The starting design is a 119-residue nanobody (VHH) modelled against a guanylate kinase from the Parcubacteria group. All structures and effects described here come from computation, not from experiment.

Target: MIAKIYRPFIITGPSAVGKSSLAKAILKKLKNFRPSTTYTTRPKRTKMSEDKIMHYVTRTEFKKLILNGKLLEWAEVYNNYYGTDAATLKRHLKKHHVLINIDVQGANLIRKKLANTVSIFILPDSLTFLARRLEQRGTPRRVKNIRLRTAAKEISQAPYFDYQIKNYNGRFEQTLARLLKIIKKEVK

Starting design: QVQLQESGGGLVQAGGSLRLSCAASGSISGIDIMGWYRQAPGKLRELVAAIDRDGDTNYADSVKGRFTISRDNAKNTVYLQMNSLKAEDTAVYYCNALEFGRYDDIDYWGQGTQVTVSS

Structure prediction before any mutation:
Amino acid sequence: MIAKIYRPFIITGPSAVGKSSLAKAILKKLKNFRPSTTYTTRPKRTKMSEDKIMHYVTRTEFKKLILNGKLLEWAEVYNNYYGTDAATLKRHLKKHHVLINIDVQGANLIRKKLANTVSIFILPDSLTFLARRLEQRGTPRRVKNIRLRTAAKEISQAPYFDYQIKNYNGRFEQTLARLLKIIKKEVK
Amino acid sequence: QVQLQESGGGLVQAGGSLRLSCAASGSISGIDIMGWYRQAPGKLRELVAAIDRDGDTNYADSVKGRFTISRDNAKNTVYLQMNSLKAEDTAVYYCNALEFGRYDDIDYWGQGTQVTVSS
């Protein structure tokens, strides 16, 4: 008897490389996948599709989740706490592959705690392109420098992940096709 | 939920002043960058001014010294004081809020307010 093995798939990379759009598209095409679920102190937004995977909590409630061991990993990012719901992820893995869209710090923590992961690092077109994007949005100098330094540190970690895929500007469908090919290969 | 509503636009003579306001339906204290953009007919939307959480600002070269952006977190409002207006400042002005996130950055846009500068 061959037991069905379900795997965690991690999609990570610097902020603003389109991870969330790619993850959403993958879940739409691969019906046997489930997303990870997140607790956050971030105020709820009007984007209703994220409500299914986000649990909005107070800082006090988040601290209790930490103390009670309910989070697989957690971090403070830009003045809000985020944490991956451990129980839901483990429950989903009994019957489904799980797609985990997360930043590089969280991806590293999850890789250390879960066996049998497939990790995919989404690279930006270039650091120069990211800098231009931030400048075009009017990002003040101090914040722009912090964002670029963080992105450079994250990109330097890309070789430690199982796969690296560059998301070229204007080539979303090509990037999605490459992601799907990797995922289909790794699910057998 | 952050929804943005601009006000304060209108018709003004060259050399005059206007103050644009952008009221948010939720707290802006957690928003990383608030900004004003403008779009004239037949042109691309362009940055006018931006302000971060700490009050650091950035201005387009064409408006430096004439426009001042400010944010009031207690009133959940961002302002654009526009002085010494010129005909080329005629455009629809849009309020923008940018929230940095763990996954992706999120933009919120207002619907815009018309500013018309007559010569």

Residues are numbered sequentially along each chain, not by an antibody scheme. In the binder's CDR3, F100 lies against target Y78, V143 and R147, while R102 forms salt bridges with target E73 and D103. Binder Y103 and D104 hydrogen-bond to target T38 and S20, respectively, and binder D105 and D107 pair with target R147 and R137. CDR1, CDR2 and nearby framework residues meet the target stretch from R137 to V143. Each trial modifies the best design so far, called the parent.

## Trial 1

The change is I to V at position 106, where the CDR3 isoleucine rests against target R45. Predicted affinity is essentially unchanged, and the parent stays. Valine keeps the contact, so the extra methyl group appears to add little.

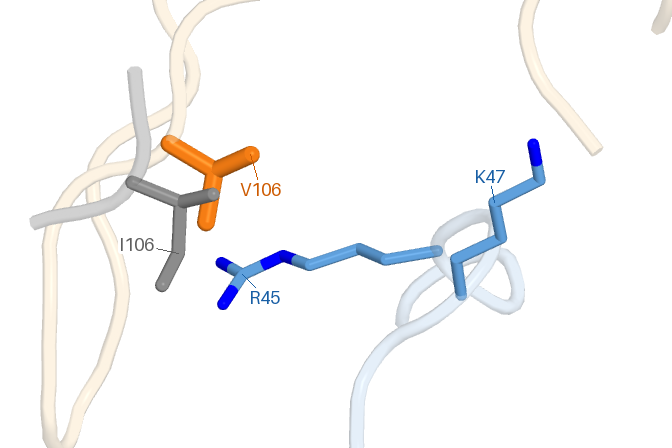
I to V at position 106 near target R45 and K47, with the old side chain gray, the new one orange and target residues blue. Dashes in these pictures mark polar contacts in a single prediction; the discussion ignores those that don't recur across predictions.

## Trial 2

CDR3 takes E to W at position 99 and R to L at position 102. E99 only grazes target R42 and N80, whereas R102 bridges to target E73 and D103 and lies against V77, Y82 and I102. The variant ranks worse and is dropped. It has no reliable pose. Leucine cannot form salt bridges, a plausible cause, although the bulky tryptophan may also contribute.

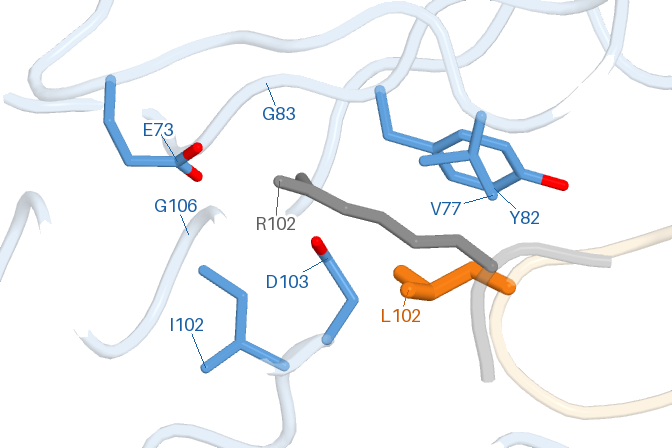
R to L at position 102, with target residues including E73, V77, Y82 and D103.

## Trial 3

The changes are S to V at position 27 and I to T at position 28, CDR1 sites without lasting target contact. Computed binding goes up, and this design becomes the parent. T28 now touches target P43, V27 makes no persistent contact, and binder D104 sits near the like charge of target E50. The P43 contact may help, but the two changes are not tested separately.

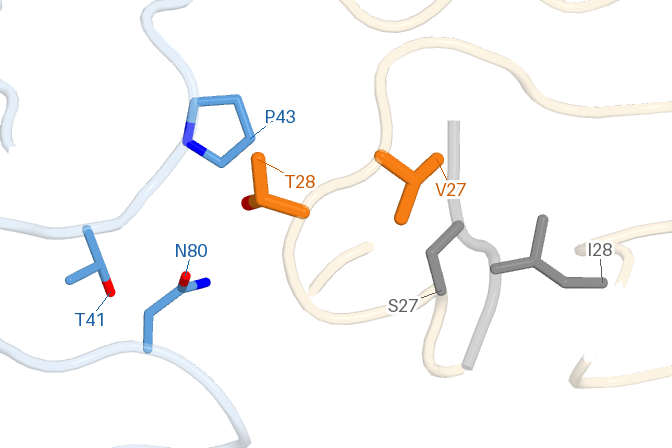
S to V at position 27 and I to T at position 28, with the old binder laid onto the new pose beside target T41, P43 and N80.

## Trial 4

This trial combines R to L at position 53 with D to L at position 104. Binder R53, in CDR2, brushes target N79, and D104 forms a salt bridge with target R45 while lying near E50. By the model, the variant is far less likely to bind, so the parent is kept. Its placement is uncertain. Leucine at 104 would remove a charge repulsion but put a nonpolar group among charged residues, though either change could be responsible.

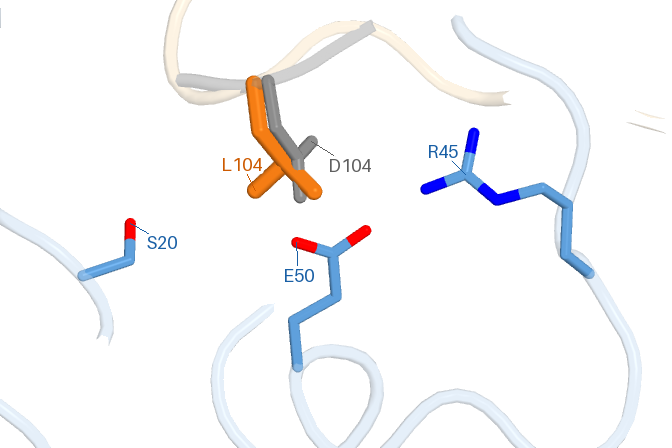
D to L at position 104, with target S20, R45 and E50.

## Trial 5

Leucines enter CDR3 through F to L at position 100 and G to L at position 101. F100 packs against target Y78, V143 and R147, and G101 has only glancing contact with target V77, Y78 and Y82. The modelled interaction gets much weaker, and neither change is kept. No dependable pose emerges. The loop may miss the aromatic ring, the compactness and flexibility of glycine, or both.

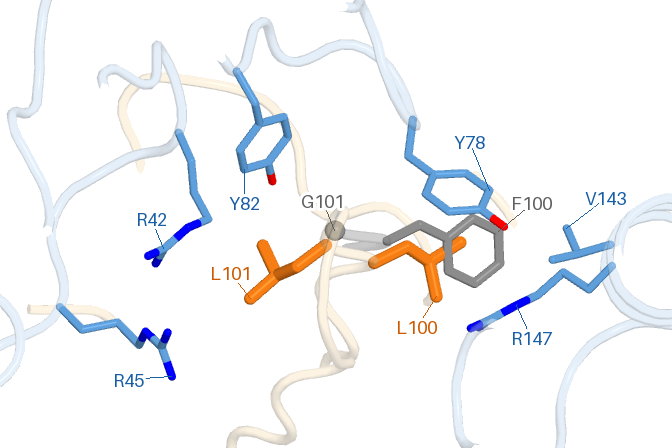
F to L at position 100 and G to L at position 101, with target residues including Y78, Y82, V143 and R147.

## Trial 6

A to T at position 50 is paired with I to V at position 106. A50, in CDR2, scarcely reaches target G138 and P140, and I106 contacts target R42 and R45. Predicted affinity is higher, and both changes carry forward.

T50 hydrogen-bonds to the backbone of target G138 and packs against P140, while V106 retains R45. Binder D56 gains a hydrogen bond to the target R141 backbone, and binder E99 replaces D104 as a salt-bridge partner of R45. Since V106 alone was neutral in an earlier parent, threonine is the likelier source of the gain, with a hydroxyl for the backbone and a methyl for the proline.

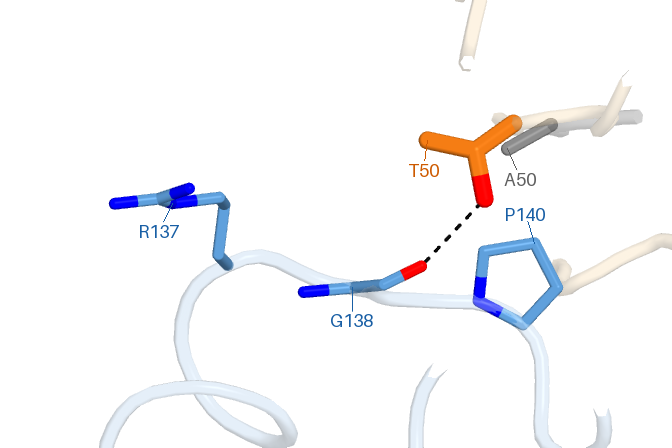
A to T at position 50, with target R137, G138 and P140.

## Trial 7

The change is D to W at position 52, where the CDR2 aspartate touches target V143. Computed binding falls sharply, and the parent stands. The model cannot place this variant with confidence, perhaps because the indole is too large for the space beside the target.

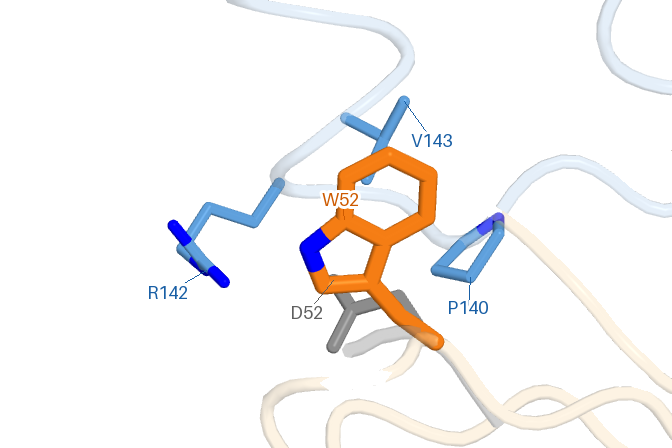
D to W at position 52, with target P140, R142 and V143.

## Trial 8

F to E at position 100 replaces the ring lying against target Y78, V143 and R147. This design ranks far worse and is set aside. Its pose is unresolved. Although glutamate could in principle pair with R147, the site seems to need a broad nonpolar surface, a reading also consistent with trial 5.

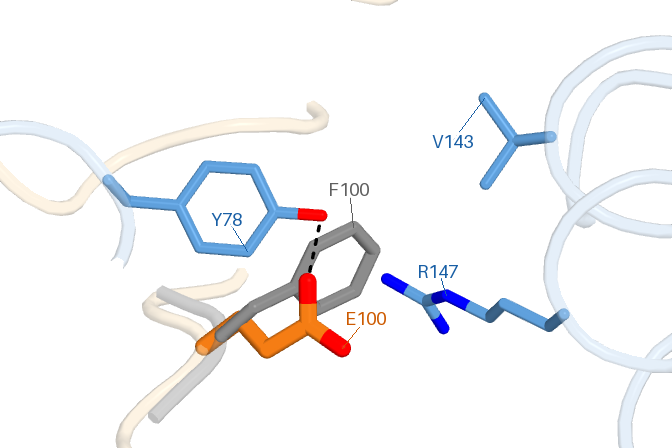
F to E at position 100, with target Y78, V143 and R147.

## Trial 9

The changes are L to W at position 98 and R to Y at position 102. L98 rests on target R137, and R102 pairs with target E73 and D103 while contacting V77, Y82 and I102. Predicted affinity is lower, leaving the parent in place.

W98 keeps R137 and adds target T139. Y102 preserves the packing but loses the salt bridges. Binder Y103 also loses target Y82, and binder D104 is no longer close to target E50. The missing positive charge is a likely cause, though an effect of W98 cannot be excluded.

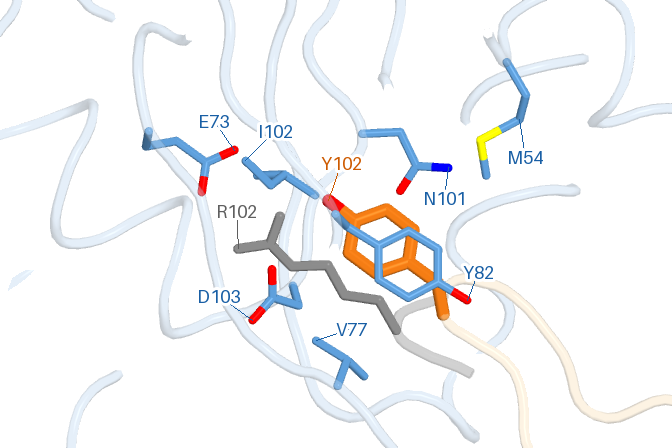
R to Y at position 102, with target residues including E73, V77, Y82 and D103.

## Trial 10

D to A at position 52 shortens the side chain that touches target V143. The modelled interaction gets stronger, making this the new parent. A52 sits against target P140, and binder D56 gains a salt bridge with target R142. Together with trial 7, this suggests that a small, uncharged residue lets CDR2 settle against the target.

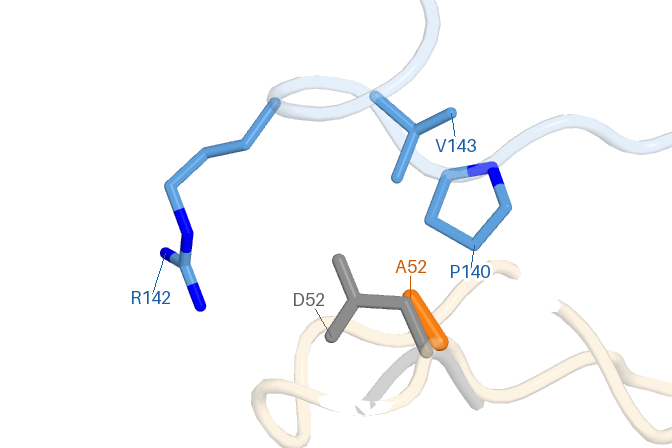
D to A at position 52, with target P140, R142 and V143.

## Trial 11

G to Y at position 30 adds a ring at a CDR1 site with no sustained target contact. The design ranks about level with the parent, which is retained. Tyrosine finds no regular partner either, which probably explains the lack of effect.

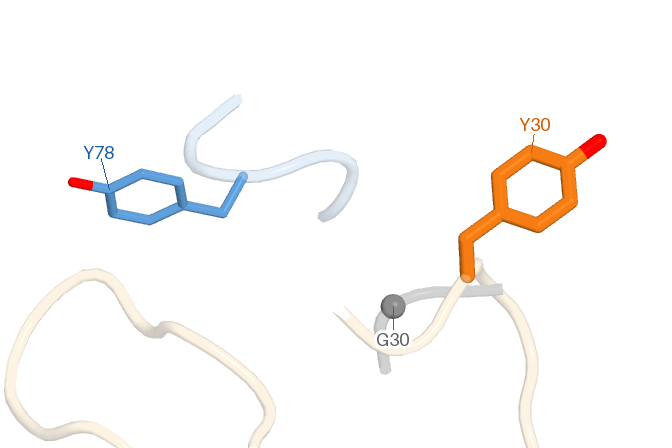
G to Y at position 30, with target Y78.

## Trial 12

This trial makes T to F at position 50 and G to W at position 101. T50 hydrogen-bonds to the target G138 backbone and contacts P140, while G101 skims target V77, Y78 and Y82. The variant is much less likely to bind, by the model, and is discarded. No convincing pose is found. Phenylalanine cannot make the hydroxyl's hydrogen bond, and either large ring could crowd the interface.

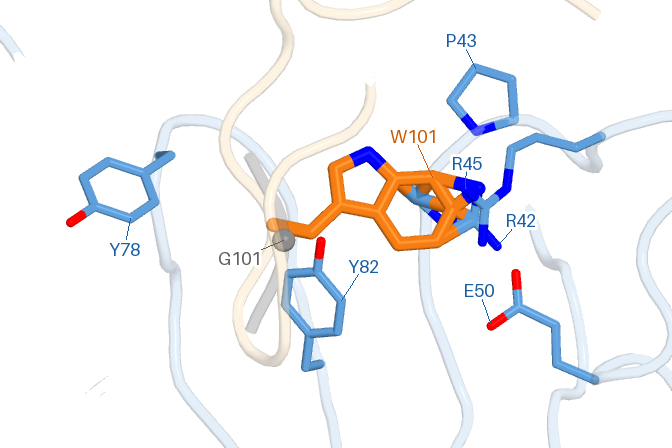
G to W at position 101, with target residues including R42, R45, Y78 and Y82.

## Trial 13

The changes are T to S at position 50 and R to K at position 102. T50 engages target G138 and P140, and R102 combines salt bridges to target E73 and D103 with packing that includes target I102. Computed binding goes down, so the parent remains.

S50 keeps the hydrogen bond and K102 the salt bridges, but they lose target P140 and I102, respectively. Binder N58 also stops packing against target G138. Polar pairing alone thus seems insufficient, although the cost cannot be assigned to either change.

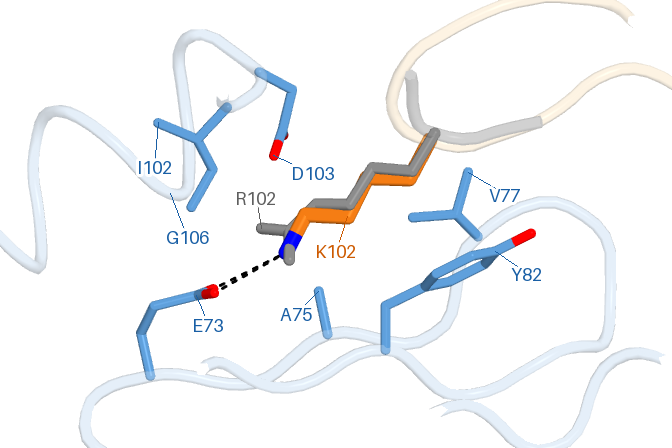
R to K at position 102, with target residues including E73, Y82, I102 and D103.

## Trial 14

G to V at position 30 accompanies N to M at position 58. G30 has no stable target contact, while N58, in CDR2, hydrogen-bonds to the target G138 backbone and touches G138 and P140. The modelled interaction is about as strong as before, and the changes are not adopted. V30 remains unengaged, and M58 keeps only the packing on G138. The asparagine's hydrogen bond may therefore be dispensable.

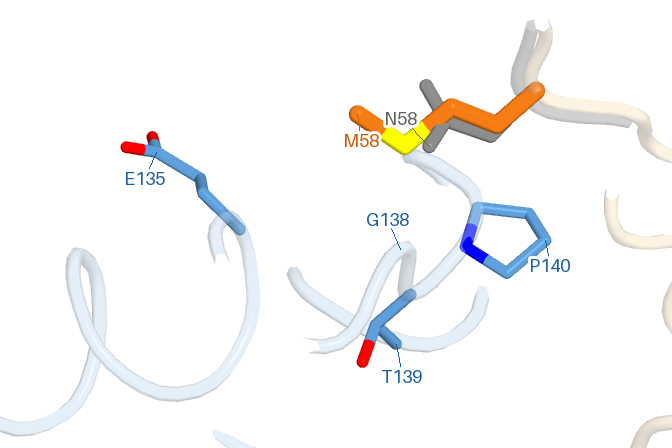
N to M at position 58, with target E135, G138, T139 and P140.

## Trial 15

The changes are D to N at position 32 and E to L at position 99. D32, in CDR1, lightly touches target Y78, and E99 forms a salt bridge with target R45. The design ranks better, and both changes are kept.

N32 still only brushes Y78, while L99 trades the salt bridge for packing against target P43. Binder V2 also reaches P43, binder Y108 hydrogen-bonds to its backbone, and binder V106 gains target R42. A closer fit around the proline may explain the gain, but removing the charge at position 32 could also contribute.

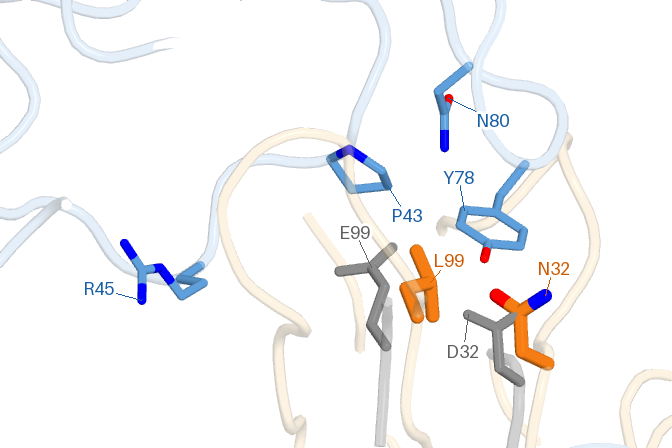
D to N at position 32 and E to L at position 99, with target P43, R45, Y78 and N80.

## Final design and target preferences

The best design is that of trial 15, carrying V27, T28, N32, T50, A52, L99 and V106. It ranks far better than the start, and its interface is predicted with confidence.

Final design: QVQLQESGGGLVQAGGSLRLSCAASGVTSGINIMGWYRQAPGKLRELVATIARDGDTNYADSVKGRFTISRDNAKNTVYLQMNSLKAEDTAVYYCNALLFGRYDDVDYWGQGTQVTVSS

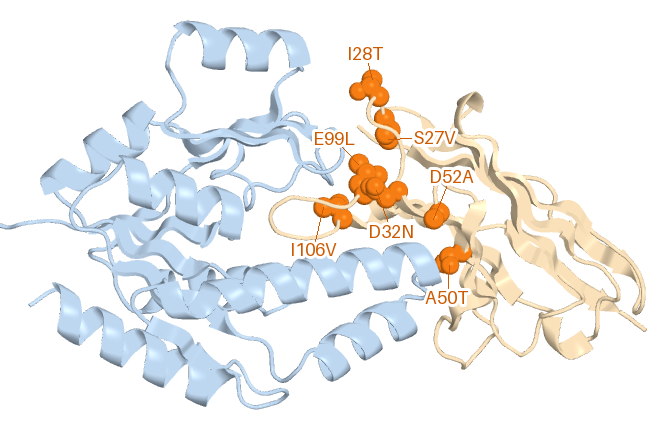
The final complex, with the target pale blue, the binder pale orange and side chains that differ from the start as orange spheres.

In CDR3, the predictions favor an aromatic residue at 100 against target Y78, V143 and R147, and glycine at 101. They favor arginine at 102, which both pairs with target E73 and D103 and packs against V77, Y82 and I102. Leucine at 99 appears to suit target P43. Support for positions 99, 101 and 102 comes only from paired changes. Binder Y103 and D105, never varied, supply a hydrogen bond to target T38 and salt bridges to R137 and R147, respectively, while binder D104 hydrogen-bonds to target S20.

In CDR2, the predictions favor small side chains against target G138 and P140: threonine at 50 for hydrogen bonding and packing, and alanine at 52. Nearby, binder D54 and D56 complement the charge of target R142. Positions 30, 58 and 106 tolerate the substitutions tried.

The model most clearly disfavors tryptophan at 52 and glutamate at 100. With less certainty, it also argues against bulk at 50 or 101, leucine at 53 or 104, and replacement of the arginine at 102.